Researcher: The target is a putative Se/S carrier protein-like domain-containing protein from Eubacteriales, possibly just one domain of it, and the binder is a nanobody.

Target: MKKTVFVFGTLTYTQRGREALRRRGILTKIIRTPVQYRNGSCGYSLLVINRVDESVEILRAMNIPVQGVYPADLE

Starting nanobody: QVQLVESGGGLVQAGGSLRLSCAASGLGSNPPFLGWFRQAPGKEREFVAAITRLGSAEYADSVKGRFTISRDNSKNTQYLQMNSLKPEDTAVYYCAATNNFNADAAKNIQYWGQGTQVTVSS

Co-folded model of the target and the binder:
């Protein structure tokens, strides 16, 4: 199992992403985007610990704007 | 270090087929998005195809129905099956990998291969 950070451009998109995954039984936690993934600005992310590949498919299918998907094991 | 190595390019007549392979090394885990781009002489590098870890694929309109992208996660390898080739498919084809969700834009690609030439003669 590998913790993964889904990076979003806004809190609104982060919340929509969490709700989309929740409706499919995938629970996530909203976190501040880790500094190495912020691309120079403050941002919000979902911490996903299970069913990561499924989460990618769900968010793609729903056209929710995700910036990127990165490992969560960094500072 | 990450290294992507393409193979399978070459010269083929119009209407023919080629299969490109791209082997990756130095990646700790398979990136969620793998793909192919191409660059014809005098043009910008353009998107061809991308595929997710579970196999969902996206294609440029110009290749839909003719090209098929696939991946073998156990071998860290991706493939591009190119059928019904046309002279306008002539280009250097680049293997790509990224964590960015918008894998259809070259600016968002984190890792590139060296490229393999595909030449389609009439």

Where is the site?

Modeller: It spans the target's helical stretch V52 to R60, its strand Q67 to P71, and nearby K2, F6 and V66. Numbering is sequential along each chain, with no antibody scheme. All structures and binding changes here are computed, and none is confirmed by measurement.

Researcher: In CDR1, binder P32 only grazes target V69. Is P32V a gain-of-affinity mutation?

Modeller: No, predicted affinity is about unchanged. Valine packs on target V56 and V69, but binder F33 and F101 lose packing, perhaps cancelling the gain. The starting design remains the incumbent, the best so far.

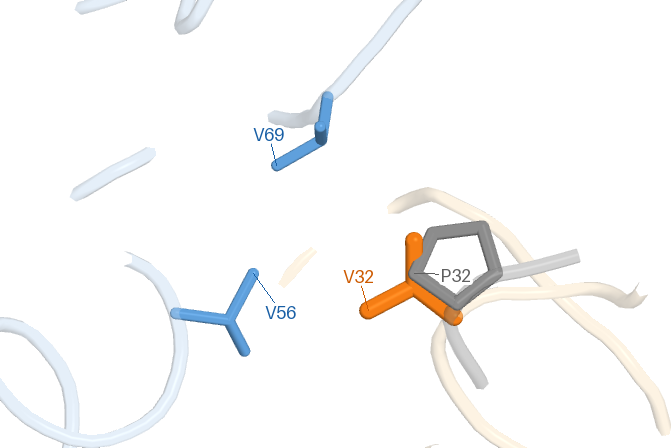
P32V beside target V56 and V69, with the old side chain gray, the new one orange and target residues blue. In every panel, a dashed line is a polar contact in that particular model; some don't hold up in repeat predictions, and the text doesn't count them.

Researcher: Binder P31 has no steady target contact. Does P31I weaken or strengthen the association?

Modeller: It strengthens it in the prediction and becomes the incumbent. Isoleucine makes no steady contact either, while CDR3 shifts its contacts along the target strand. The effect is probably indirect, perhaps through loop shape.

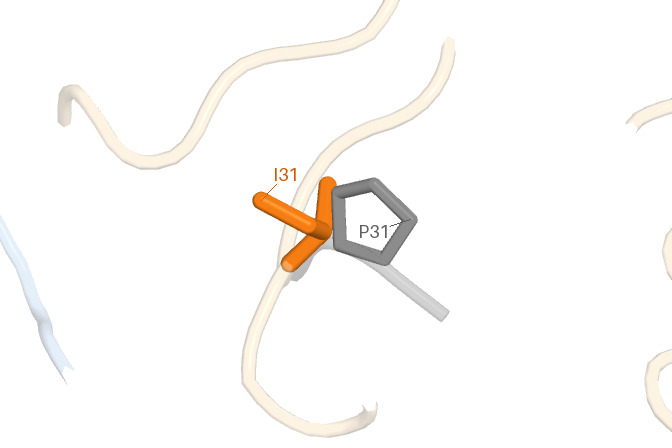
P31I, with no target residue close enough to draw.

Researcher: In CDR2, binder L54 lies against target D53, E54 and E57. Does L54V hurt binding?

Modeller: Yes, it hurts predicted binding. Valine keeps target D53 and E57 but misses E54, and probably covers less of the helix.

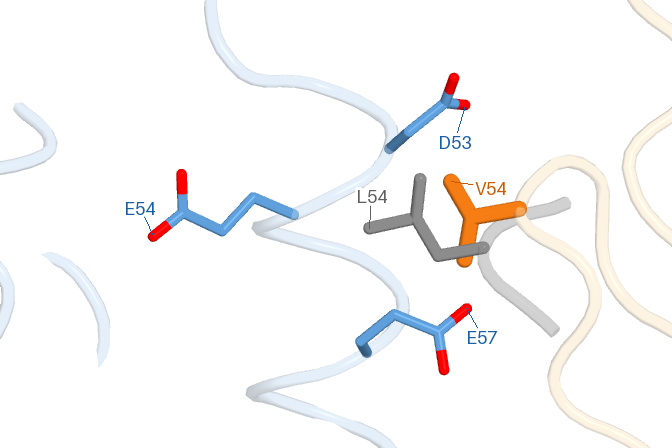
L54V with target D53, E54 and E57.

Researcher: Binder P32 now touches target V56 and V69. In CDR3, N99 hydrogen-bonds to target V69, and F101 sits among target F6, V56, L59, R60 and V66. Do P32G, N99R and F101N together strengthen the hold?

Modeller: No, predicted binding gets far weaker, with no reliable pose. Removing an aromatic ring from a largely hydrophobic pocket could be costly, but the three effects can't be separated.

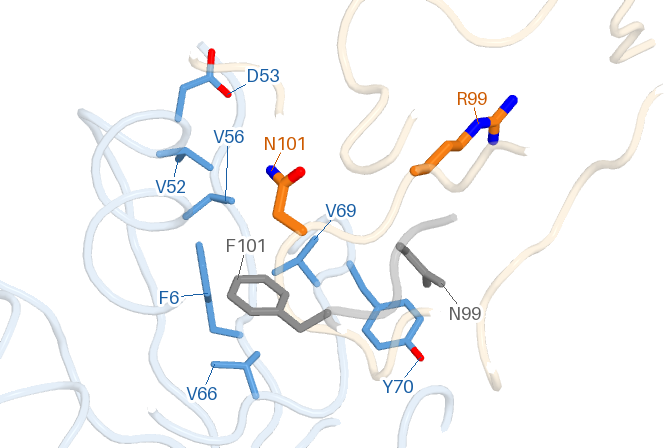
F101N and N99R laid onto the earlier pose, near target F6, V56, V66, V69 and Y70.

Researcher: Binder N30 rests on target P71. Is N30Y worth pursuing?

Modeller: Not for binding, which is predicted to stay about level, so the incumbent stands. Tyrosine reaches target V52 and V69 and hydrogen-bonds to D53, but binder P32 loses target V69, a possible trade-off.

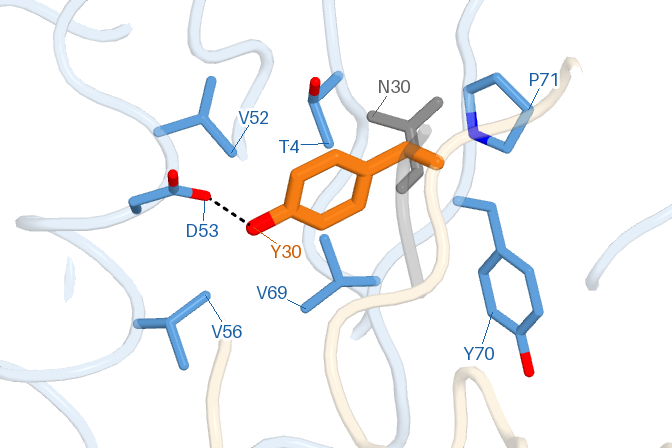
N30Y with target V52, D53, V69 and P71.

Researcher: In CDR2, binder T52 hydrogen-bonds to target E57 and packs on E57 and R60. Is T52W a gain-of-affinity mutation?

Modeller: No, predicted affinity falls sharply, and no placement is trustworthy. Tryptophan removes the hydroxyl and is probably too bulky this close to the helix.

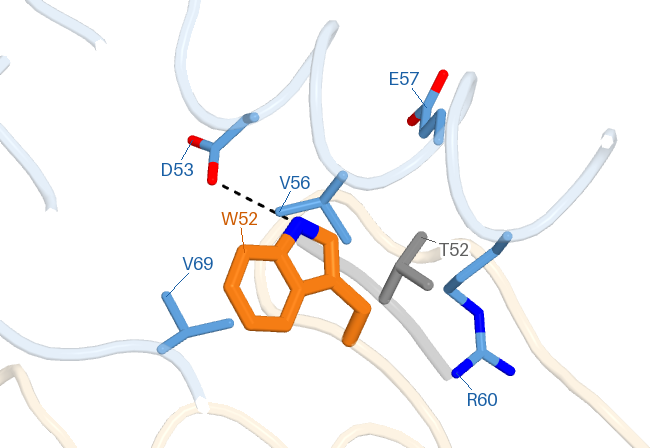
T52W with target V56, E57 and R60.

Researcher: Back to binder L54, against target D53, E54 and E57. Does L54N weaken or strengthen the association?

Modeller: It weakens it in the model. Like valine, asparagine keeps only target D53 and E57. Leucine's larger nonpolar surface seems to suit the carbon portions of these acidic side chains.

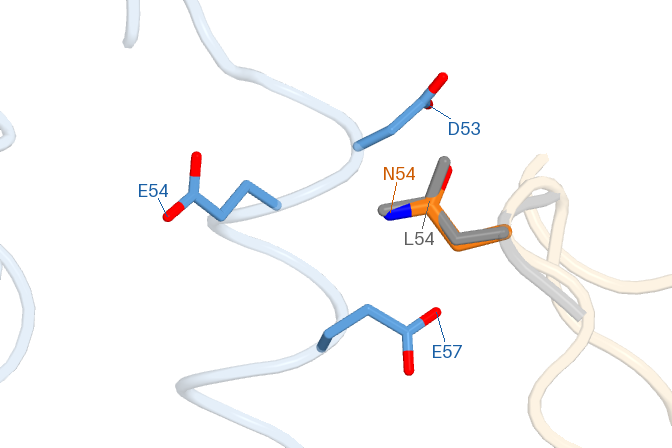
L54N with target D53, E54 and E57.

Researcher: Binder P32 touches target V56 and V69, R53 forms a salt bridge with target D53, and S56 hydrogen-bonds to target E57. Does combining P32Y, R53E and S56G hurt binding?

Modeller: Yes, predicted binding suffers badly, and the pose is uncertain. Glutamate would face an acidic helix and glycine has no hydroxyl, though neither is tested alone.

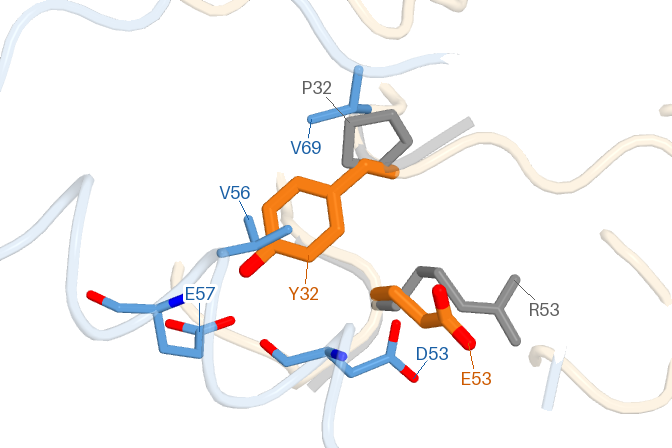
P32Y and R53E laid onto the earlier pose, near target D53, V56, E57 and V69.

Researcher: Binder T52 bonds to target E57, N99 bonds to target V69, and F101 fills the pocket. Do T52H, N99F and F101V strengthen the hold?

Modeller: No, computed binding is much weaker, without a dependable pose. Lost hydrogen bonds and an underfilled pocket could all contribute.

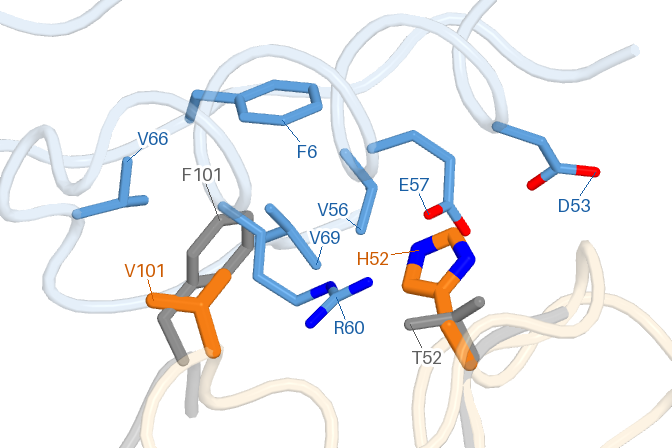
F101V and T52H laid onto the earlier pose, near target F6, V56, E57, R60 and V66.

Researcher: Binder L54 and S56 both contact target E57, and binder E58 pairs with target R60. Is the L54K, S56K, E58Q mutant worth pursuing?

Modeller: No, it is predicted to bind far worse and finds no convincing pose. Lysines might seem suited to an acidic helix, but this combination removes leucine's packing, a hydroxyl and a salt bridge.

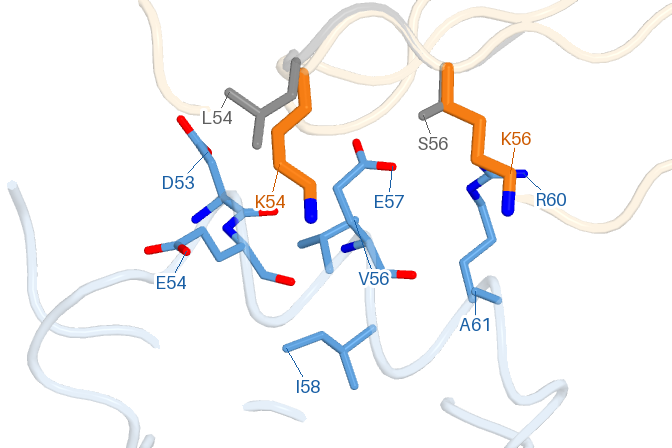
L54K and S56K laid onto the earlier pose, near target D53, E54, E57 and R60.

Researcher: Binder T52 and S56 bond to target E57, and R53 pairs with target D53. Do T52S, R53G and S56L raise affinity?

Modeller: No, modelled affinity drops steeply, leaving the placement unresolved. Serine retains a hydroxyl, but glycine and leucine cannot replace the polar side-chain links to the helix, which may explain it.

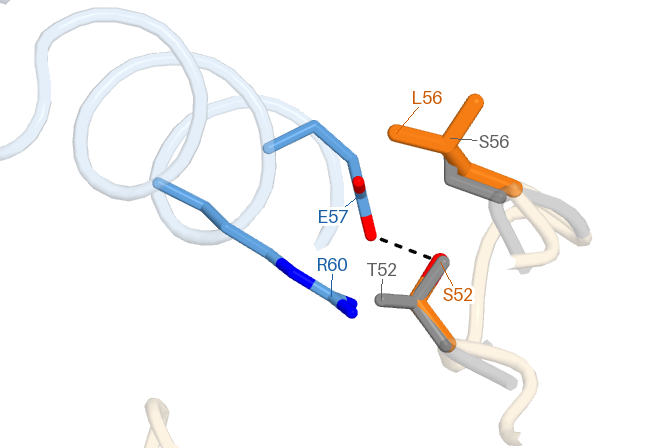
T52S and S56L with target E57 and R60.

Researcher: Again, binder N30 rests on target P71. Does N30I weaken or strengthen the association?

Modeller: It is predicted to do neither, and isn't kept. Isoleucine adds packing on target Y70 while binder N99 loses it, so contact may simply be redistributed.

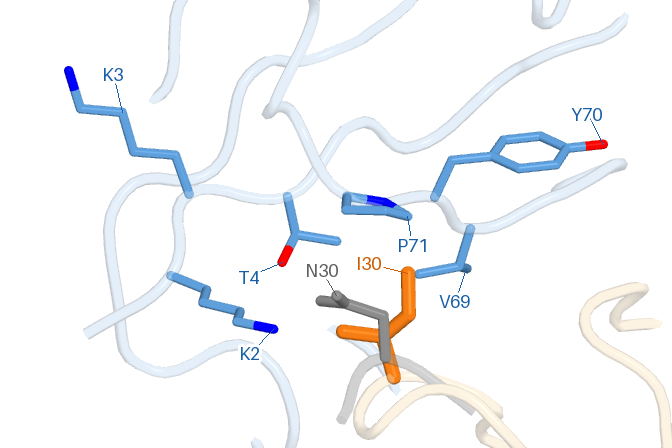
N30I with target V69, Y70 and P71.

Researcher: Binder N99 bonds to the backbone of target V69 through both its backbone and its side chain, and packs on V69 and Y70. Does N99V hurt binding?

Modeller: Yes, it hurts in the prediction. The bond between backbones and the packing on target Y70 survive, but valine has no amide to make the side-chain bond, a likely cost.

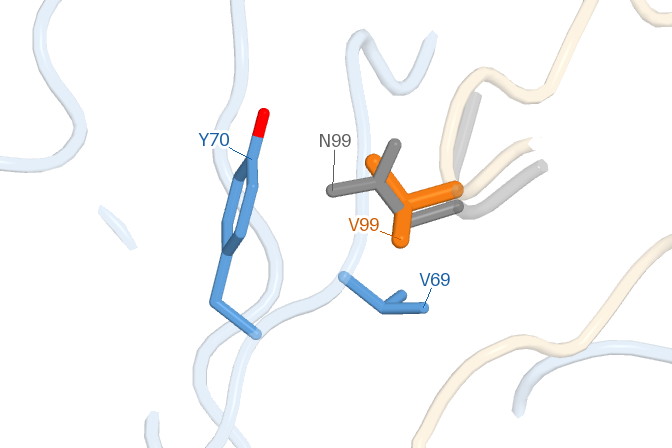
N99V with target V69 and Y70.

Researcher: From those same contacts, does N99F strengthen the hold?

Modeller: No, predicted binding gets weaker. Phenylalanine packs on target V69, Y70 and P71, yet also lacks the side-chain bond. Both mutants suggest that nonpolar packing doesn't make up for the amide.

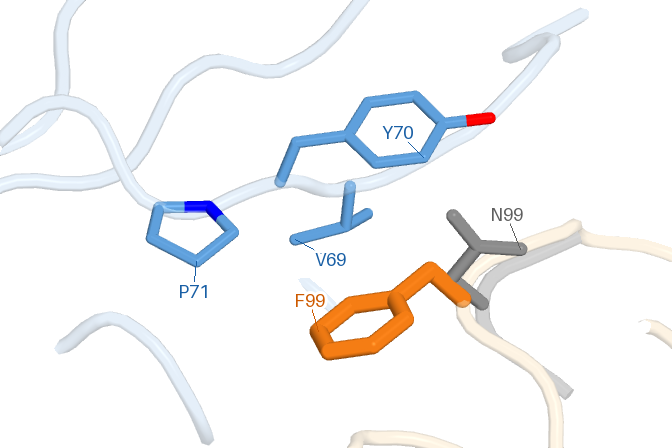
N99F with target V69, Y70 and P71.

Researcher: Binder S29 just brushes target K2, P32 touches target V56 and V69, and E58 pairs with target R60. Is the S29D, P32V, E58D mutant worth pursuing?

Modeller: Yes, it is predicted to bind better, and all three mutations enter the incumbent. D29 forms a salt bridge with target K2, while V32 and D58 preserve the old contacts. The new charge pair is a plausible cause, especially as P32V alone made little difference earlier, but it isn't isolated.

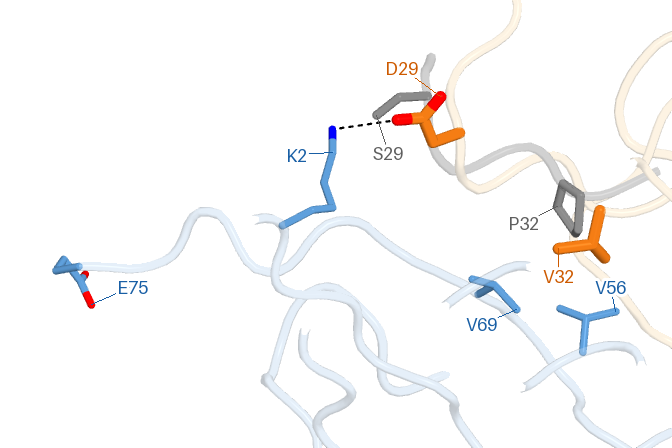
P32V and S29D with target K2, V56, V69 and E75.

Researcher: Binder N30 now bonds to the backbone of target V69 and packs on V69, Y70 and P71. G28 and, in CDR3, A103 make no steady contact. Do G28P, N30Y and A103P raise affinity?

Modeller: Yes, computed affinity improves, and this mutant becomes the incumbent. Tyrosine keeps the packing without the hydrogen bond, and binder F101 gains target F6 and V69 but loses L59. Neither proline makes steady contact, though both may stiffen their loops. N30Y alone was about neutral earlier, and no single mutation can take the credit.

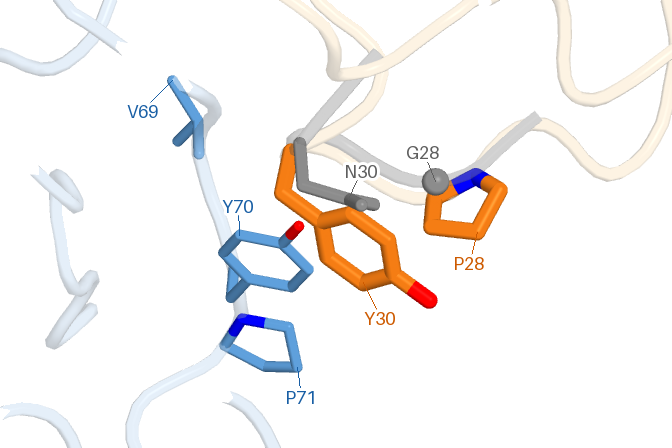
N30Y and G28P with target V69, Y70 and P71.

Researcher: Binder V32 packs on target V56 and V69, R53 pairs with target D53, and N99 bonds to target V69. Do V32L, R53Y and N99V weaken or strengthen the association?

Modeller: They weaken it greatly in the prediction, with no credible pose. N99V was already unfavorable alone, and losing arginine's charge may compound that.

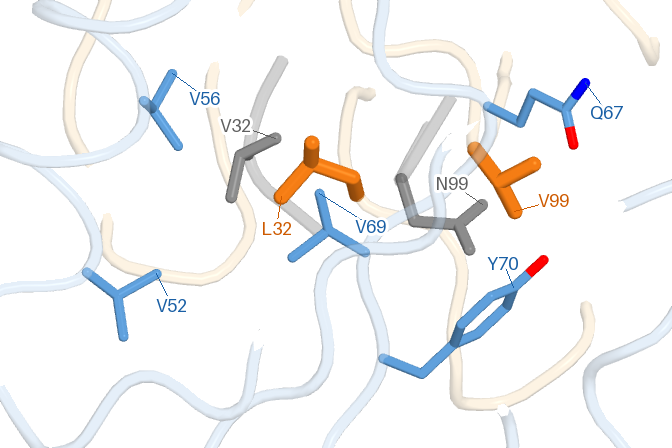
V32L and N99V with target V56, V69 and Y70.

Researcher: With binder V32 on target V56 and V69, R53 paired with target D53, and S56 bonded to target E57, do V32M, R53H and S56N hurt binding?

Modeller: Yes, predicted binding is far worse. Methionine touches target M1, D53 and V56 but not V69. Histidine hydrogen-bonds to target D53, and asparagine to E57. The salt bridges to target D53 and K2 both disappear, which may account for much of the drop.

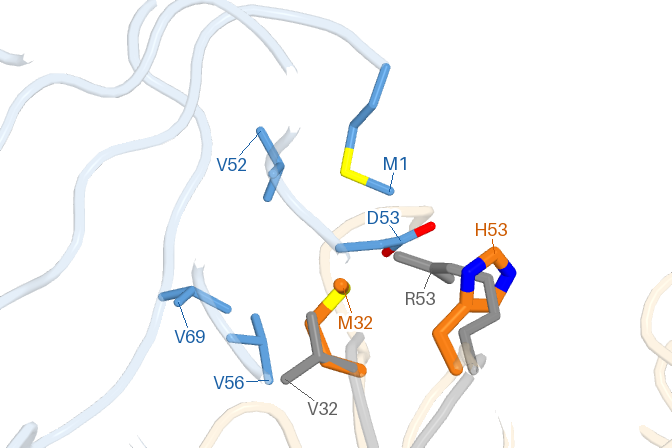
V32M and R53H with target M1, D53, V56 and V69.

Researcher: Which design is best overall?

Modeller: The incumbent carrying G28P, S29D, N30Y, P31I, P32V, E58D and A103P. It is predicted to bind far better than the start, with a confidently modelled interface.

Final nanobody: QVQLVESGGGLVQAGGSLRLSCAASGLPDYIVFLGWFRQAPGKEREFVAAITRLGSADYADSVKGRFTISRDNSKNTQYLQMNSLKPEDTAVYYCAATNNFNPDAAKNIQYWGQGTQVTVSS

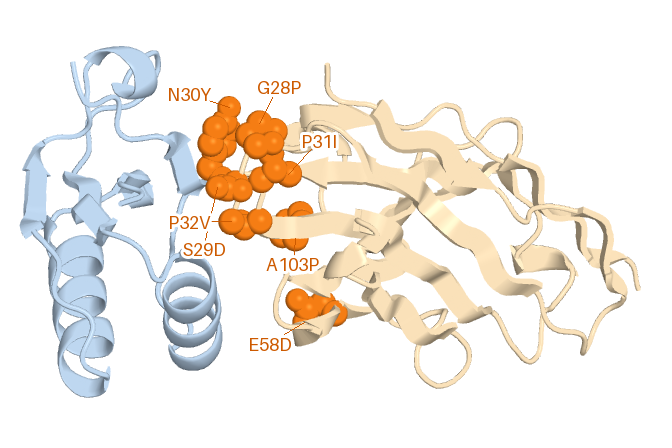
The final complex, target pale blue and binder pale orange, with side chains that differ from the start as orange spheres.

Researcher: What does this target want from a binder?

Modeller: Against its helix, the predictions favor small hydroxyl side chains at binder 52 and 56 for target E57, arginine at 53 for target D53, leucine at 54 for packing, and an acid at 58 for target R60. Along its strand, they favor binder N99 bonding to target V69, and aromatic F101 in the pocket beside target F6, V56 and V66. In CDR1, they favor isoleucine at 31 and, as parts of combinations, an acid at 29 facing target K2, nonpolar packing at 30 and 32, and proline at 28, alongside proline at 103 in CDR3.

They argue against tryptophan at binder 52, valine or asparagine at 54, and nonpolar replacements at 99. Every mutant that changes binder R53, S56 or F101 is predicted to bind far worse, although those positions are only ever changed along with others.